# Side-chain changes in a minibinder against a RING-type domain-containing protein

The target was a RING-type domain-containing protein, or possibly one domain of it.

Target sequence: MTKKNLPPPPNLPPDNIKITENYCLIHKGEIKGEIYECPSCKRKYCLECALKIKDEGKKCPKCQQIIFL

Starting minibinder: SIEDLAKLFSTGAKIAAKELIGMSDDDVKKAAIDIAKEIMKDFAKENGPISKDYMDTTSRNFAAKVLYLKKKLLKNS

Co-folded model of the target and the binder:
Amino acid sequence: MTKKNLPPPPNLPPDNIKITENYCLIHKGEIKGEIYECPSCKRKYCLECALKIKDEGKKCPKCQQIIFL
Amino acid sequence: SIEDLAKLFSTGAKIAAKELIGMSDDDVKKAAIDIAKEIMKDFAKENGPISKDYMDTTSRNFAAKVLYLKKKLLKNS
Repeated sequence: MTKKNLPPPPNLPPDNIKITENYCLIHKGEIKGEIYECPSCKRKYCLECALKIKDEGKKCPKCQQIIFL
Repeated sequence: SIEDLAKLFSTGAKIAAKELIGMSDDDVKKAAIDIAKEIMKDFAKENGPISKDYMDTTSRNFAAKVLYLKKKLLKNS
């Protein structure tokens, strides 16, 4: 039996901003300058933004990995 | 310890930015990647192996920091 009654769902493109490769979740805009990539979850951030939150004692916003910078 | 590794990276990035300041951005990145990998290899000898993917990602982050610091130092040129 084939599942031919299943049209492609009306797929919304993933609207999850965590998927964008050029979006920094820290300042909530386009990544500029050098890039920091979390070695655990691979989420990318502006390096400068990652340094700022590291200095504040904060960790990766997505996975809470220590910011190794 | 992980804190010691973080200190080595922080100190190393500042030193590398100054030592490599006369090199092109590409050459600085290549040298910084090698520096970070050597630091992590030494750390792994006492603290257990580091996965290749983690090492590669962390090395790129280190190189990005070195380059960022170099660019700040060269802001006048």

All structures and outcomes here were computed, so statements about binding describe predicted interfaces and were never tested experimentally.

## Round 1: Y54Q

Binder Y54, in helix 3, rested against target P39 and hydrogen-bonded to target Q65. With glutamine there, the design scored level with the starting sequence, which remained the parent. Q54 only grazed P39, the hydrogen bond disappeared, and binder A6 lost contact with target F68. Tyrosine's interactions apparently brought little net benefit.

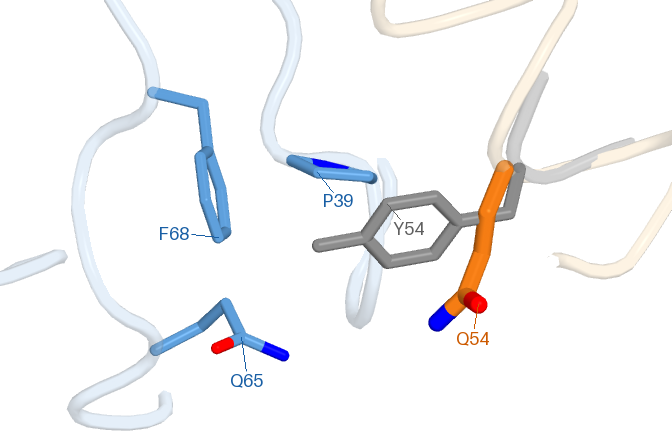
Y54Q beside target P39, Q65 and F68, with the old side chain in gray, the new one in orange and target residues in blue. In every panel, a dashed line is a polar contact in that particular model; the description keeps to bonds found in a majority of the models.

## Round 2: T58S

This change removed a methyl group from binder T58, a helix 3 residue that brushed target P39 and F68. The calculation had no preference, and the parent sequence was kept. Serine settled against F68, while binder Y54 lost its hydrogen bond to target Q65. The methyl group seemed dispensable.

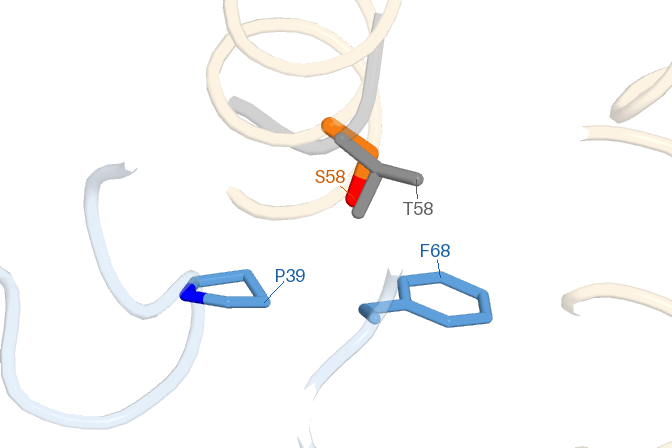
T58S with target P39 and F68.

## Round 3: K65L

Leucine replaced binder K65 in helix 3. The lysine lay against target L51 and L69 and hydrogen-bonded to the L69 backbone, but also sat near the positive charge of target K54. Predicted affinity was essentially unchanged, so lysine stayed.

Leucine kept both nonpolar contacts while shedding the charge and the backbone bond, and binder Y54 lost its bond to target Q65. Reduced repulsion and lost hydrogen bonding may have cancelled out.

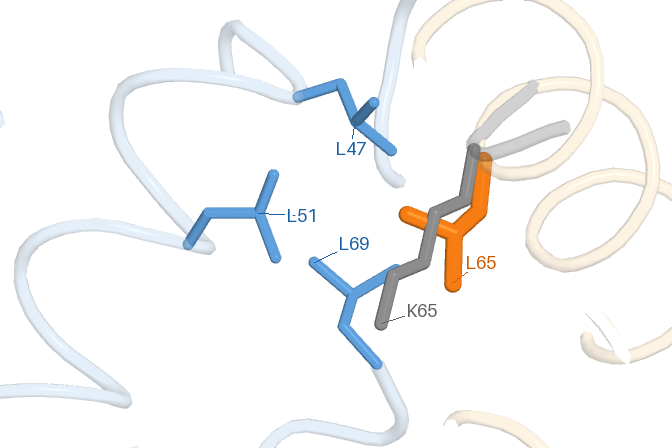
K65L with target L47, L51 and L69.

## Round 4: I2L

In helix 1, binder I2 leaned on target F68. Its isomer leucine scored about the same and was not adopted. L2 reached target I66 as well as F68, a reminder that an extra contact need not improve a prediction.

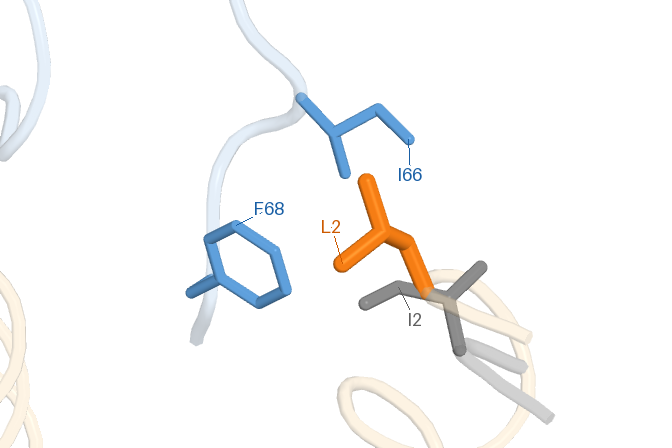
I2L with target I66 and F68.

## Round 5: Y54F

Phenylalanine removed the hydroxyl from binder Y54, which touched target P39 and hydrogen-bonded to target Q65. The variant was predicted to bind more tightly and became the parent sequence.

F54 lay against both P39 and F68 of the target. Elsewhere, binder E3 met target I66 and binder N61 added packing against target E37, while binder A6 left F68. Since glutamine had brought no gain, this nonpolar patch probably suited an aromatic ring with no polar group to bury.

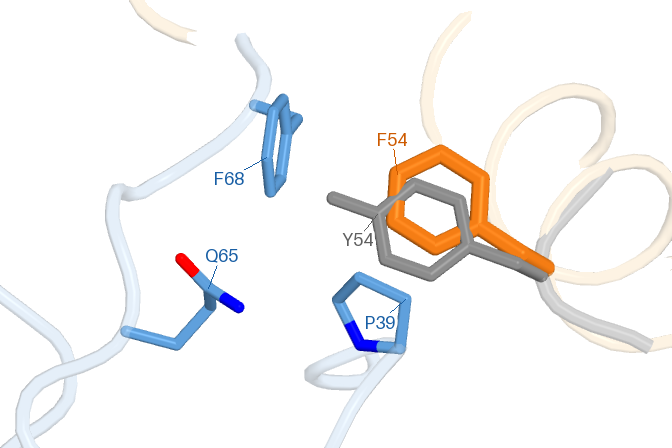
Y54F with target P39, Q65 and F68.

## Round 6: F54Y, K65W and K71Y

Three helix 3 positions changed together. Binder F54 had contacted target P39 and F68, binder K65 had lain along target L51 and L69, and binder K71 had formed a salt bridge with target E34. The combination scored far below the parent sequence and was dropped.

Y54 and W65 retained the packing partners, but the hydrogen bond to the target L69 backbone was gone, and Y71 made no lasting contact. Binder A64 gained a contact with E34. Undoing round 5 plausibly cost something, and tryptophan may have been too bulky, but no single change could be blamed.

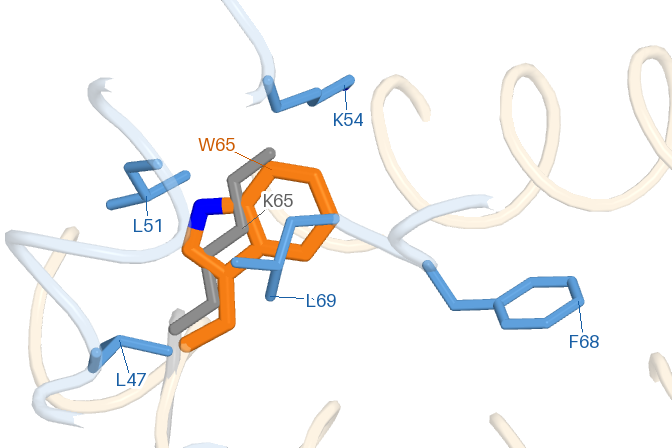
K65W with target L47, L51, K54, F68 and L69.

## Round 7: N61L

Binder N61, in helix 3, nestled against target Y36 and E37 and hydrogen-bonded to the E37 backbone. Changing it to leucine was strongly disfavored by the calculation, so asparagine stayed.

The binder could no longer be placed reliably, leaving no new contacts to interpret. Leucine is close to asparagine in size, but its side chain cannot hydrogen-bond, which suggested that the bond to this target strand helped anchor the helix.

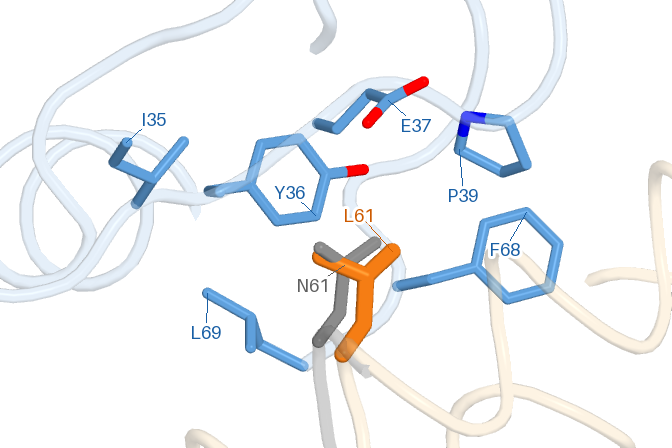
N61L with nearby target residues, including I35, Y36, E37 and P39.

## Round 8: K71Q

Neutral glutamine replaced binder K71, the salt-bridge partner of target E34. The variant scored on a par with the parent sequence and was not carried forward. Q71 had no persistent contact with the target, so the bridge appeared to be worth little, as is common for charge pairs exposed to water.

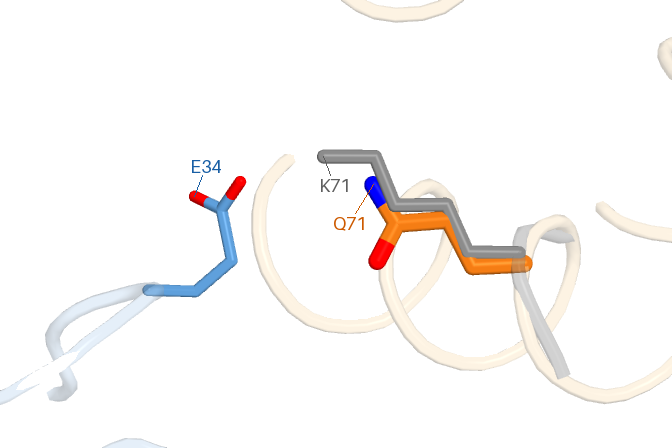
K71Q with target E34.

## Round 9: K65N

Binder K65, still touching target L51 and L69, bonded to the L69 backbone and close to target K54, became asparagine. This change was expected to enhance affinity, and it entered the parent sequence.

N65 kept only the packing against L69. Removing a positive charge near target K54 may have helped, but leucine had done that too, in an earlier parent, without benefit. A short polar residue perhaps fitted better, although the contacts did not show why.

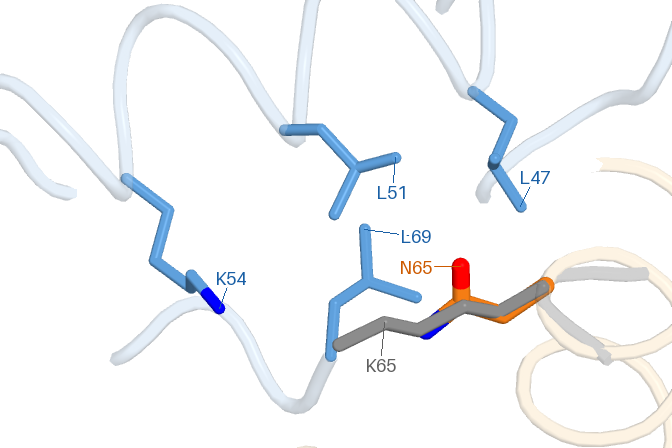
K65N with target L47, L51, K54 and L69.

## Round 10: F9D, R60H and N65Y

Before these changes, binder F9 in helix 1 met target F68, binder R60 in helix 3 formed a salt bridge with target E37, and binder N65 touched target L69. The triple variant was predicted to bind much more weakly and was set aside.

D9 merely skimmed target L69 and H60 made no stable contact, although Y65 spread across target L47, L51 and L69. Trading an aromatic contact for a charge beside nonpolar residues was a likely cost, as was losing the salt bridge, but neither was tested alone.

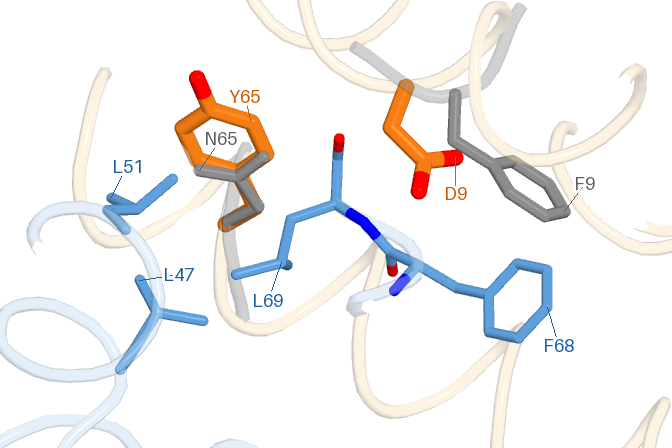
N65Y and F9D with target L47, L51, F68 and L69.

## Round 11: I2Y, A64L and Y68W

Each change enlarged a side chain. Binder I2 had touched target F68, and in helix 3, binder A64 had touched target E34. Binder Y68 had lain across L47, E48 and L51 of the target helix, hydrogen-bonding to E48. The result scored below the parent sequence, which was retained.

Y2 and W68 reproduced the old contacts, while L64 made only glancing contact with target E34, I35 and L47. Extra bulk may have disturbed the fit, but the contacts offered no clear culprit.

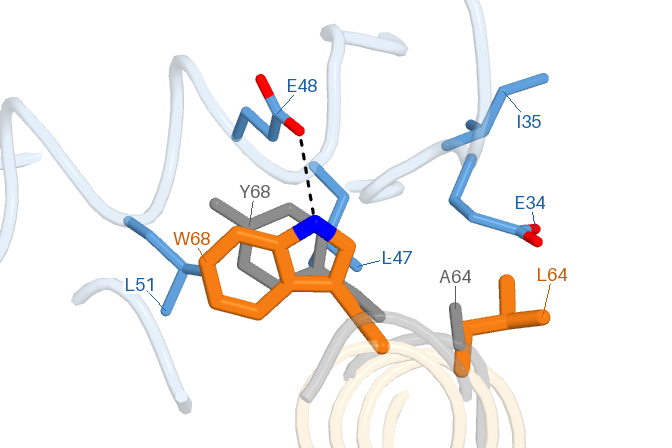
Y68W and A64L with target E34, I35, L47, E48 and L51.

## Round 12: Y68E

Here binder Y68 alone, with its ring against target L47, E48 and L51, was changed to glutamate. That was expected to reduce affinity, and tyrosine stayed.

E68 still reached L47 but lost the other packing and the hydrogen bond, and it placed a negative charge near target E48. Repulsion and poorer coverage of the target's leucines probably both contributed.

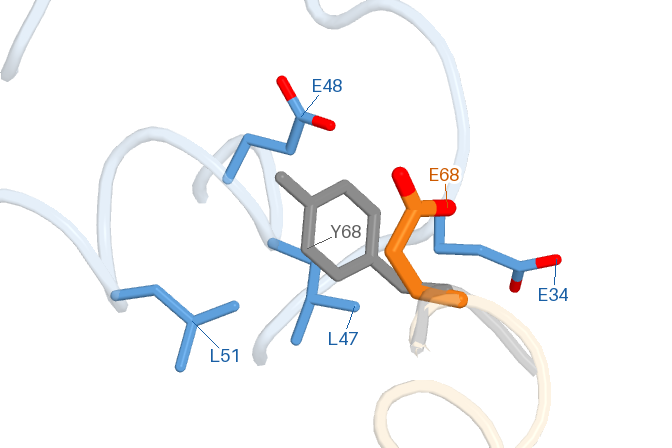
Y68E with target E34, L47, E48 and L51.

## Round 13: I2M, K71R and K75A

Going into this round, binder I2 contacted target F68, binder K71 paired with target E34, and binder K75, late in helix 3, had no regular partner on the target. The calculation favored the three changes together, and all passed into the parent sequence.

M2 stayed on F68, R71 preserved the salt bridge, and A75 remained out of contact. Binder T58 now pressed against target P39. A subtle reseating of the binder could explain the gain, but credit could not be assigned to any one change.

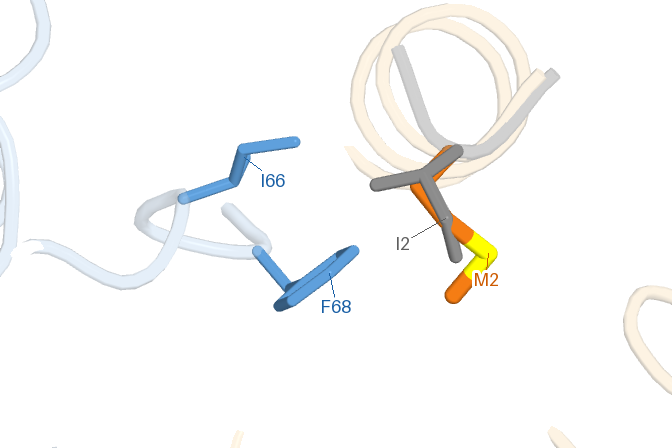
I2M with target I66 and F68.

## Round 14: A6E

Binder A6, a small helix 1 residue touching target F68 in this parent, became glutamate. Predicted binding was about the same, so alanine was kept. E6 reached target I66 and K54, forming a salt bridge with the lysine. Its F68 contact vanished, as did that between binder T58 and target P39, so gains and losses may have balanced.

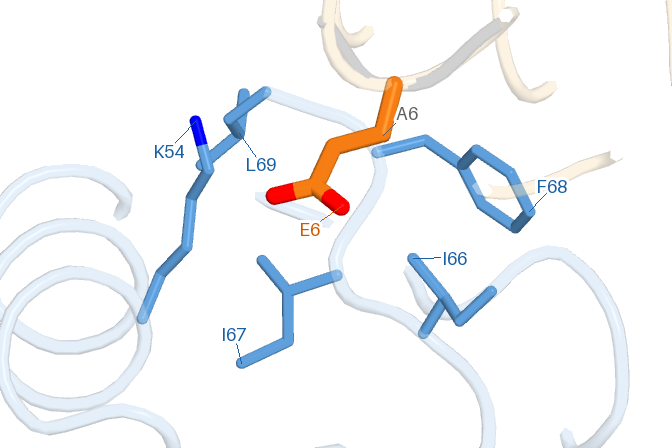
A6E with target K54, I66, I67, F68 and L69.

## Round 15: A6S, F9W and L67Y

Binder A6 and F9 both rested on target F68, while binder L67 in helix 3 lay against target E34. Changing all three put the design far below the parent sequence, and none was kept.

Each new residue retained its partner. W9 even added contact with target L69 and a hydrogen bond to the F68 backbone, and binder L5 met F68. Binder R71 lost its bridge to E34, but losing the equivalent bridge had been harmless in round 8. The contacts did not explain so large a drop.

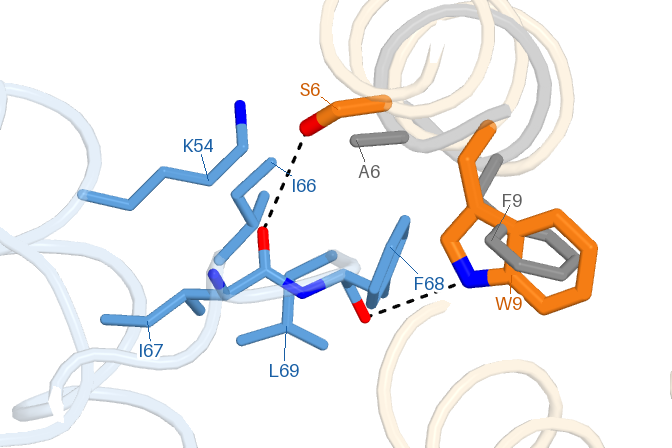
A6S and F9W with target K54, I66, I67, F68 and L69.

## Round 16: D27E

Binder D27, in helix 2, had no sustained contact with the target. Lengthening it to glutamate left the calculation indifferent and the parent sequence unaltered. E27 found no partner either, consistent with a conservative change away from the interface.

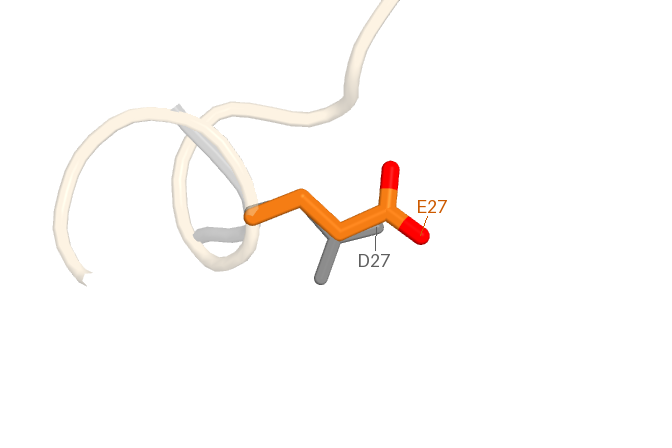
D27E, with no target residue close enough to be drawn.

## Round 17: N61Y

Tyrosine took the place of binder N61, which contacted target Y36 and E37 and bonded to the E37 backbone. Much weaker binding was predicted, and the change was discarded.

Y61 touched target I35, Y36 and E37 but lacked the backbone bond. Binder T57, a helical turn away, lost its packing against target E37 and P39 and its hydrogen bond to target K42. The large ring probably displaced this stretch of helix. Together with N61L, the result pointed to a need for a compact side chain able to bond to the strand.

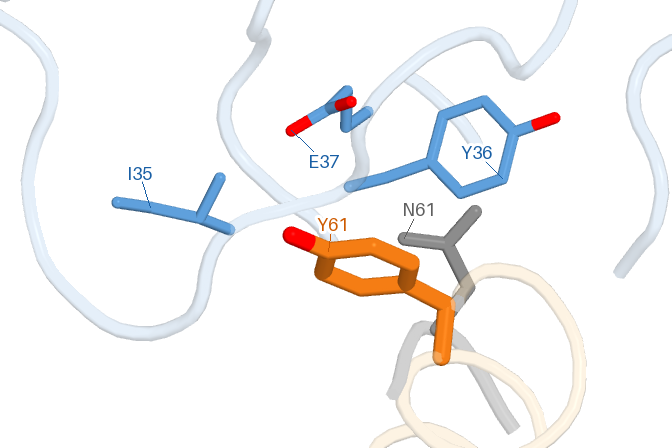
N61Y with target I35, Y36 and E37.

## Round 18: A64R

Binder A64, adjoining target E34, was changed to arginine. The variant was neither favored nor disfavored, so alanine remained. R64 lay along target E34 and I35 without forming a salt bridge, while binder T58 and L67 lost their respective contacts with target P39 and E34. There seemed to be room for a long, flexible residue, but no net reward.

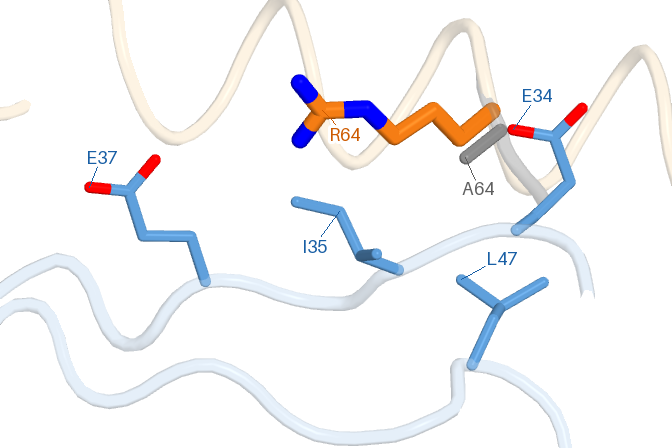
A64R with target E34, I35, E37 and L47.

## Round 19: F9L

Leucine replaced binder F9, whose ring met target F68. Expected affinity held about steady, and the parent sequence stood. L9 maintained the F68 contact, binder S10 gained a hydrogen bond to the target L69 backbone, and binder T58 came away from target P39. Nonpolar character apparently mattered more here than aromaticity.

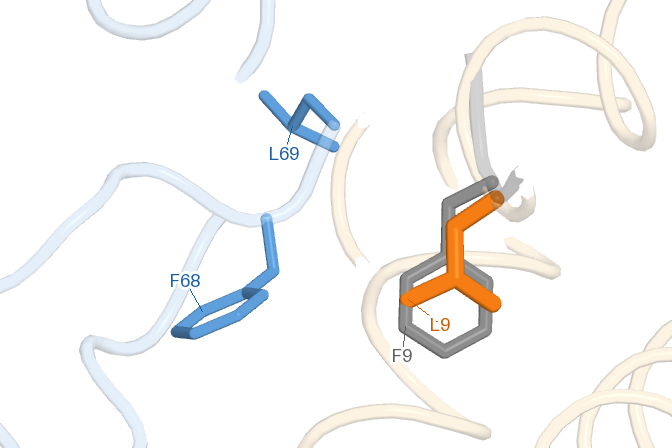
F9L with target F68 and L69.

## The final design

The best design was the one from round 13, carrying I2M, Y54F, K65N, K71R and K75A. It scored far above the start, and its interface was predicted with confidence.

Final sequence: SMEDLAKLFSTGAKIAAKELIGMSDDDVKKAAIDIAKEIMKDFAKENGPISKDFMDTTSRNFAANVLYLKRKLLANS

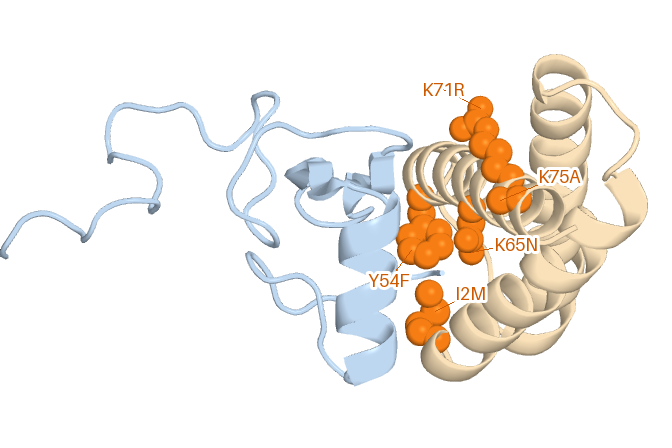
The final complex, with the target in pale blue, the binder in pale orange and side chains that differ from the start as orange spheres.

## What this target wants from a binder

The predictions favored a helix 3 anchored to the target strand by binder N61, with its hydrogen bond to the target E37 backbone. Nearby, binder T57 contacted target E37, P39 and K42, and binder D53 and R60 paired with target K42 and E37, respectively, though none of these three was changed alone.

Aromatic residues were preferred on either side of that anchor: phenylalanine at binder position 54, against target P39 and F68, and tyrosine at binder position 68, across target L47, E48 and L51. Helix 1 covered target F68 with nonpolar residues at positions 2, 6 and 9, and leucine was tolerated at 2 and 9. Short, neutral asparagine did best at binder position 65, while the salt bridge from position 71 appeared optional.

The calculations argued against leucine or tyrosine at binder position 61 and against a negative charge at position 68, next to target E48. Combinations that introduced larger aromatics also fared poorly, although individual blame remained uncertain. Added contacts alone were an unreliable guide to predicted affinity.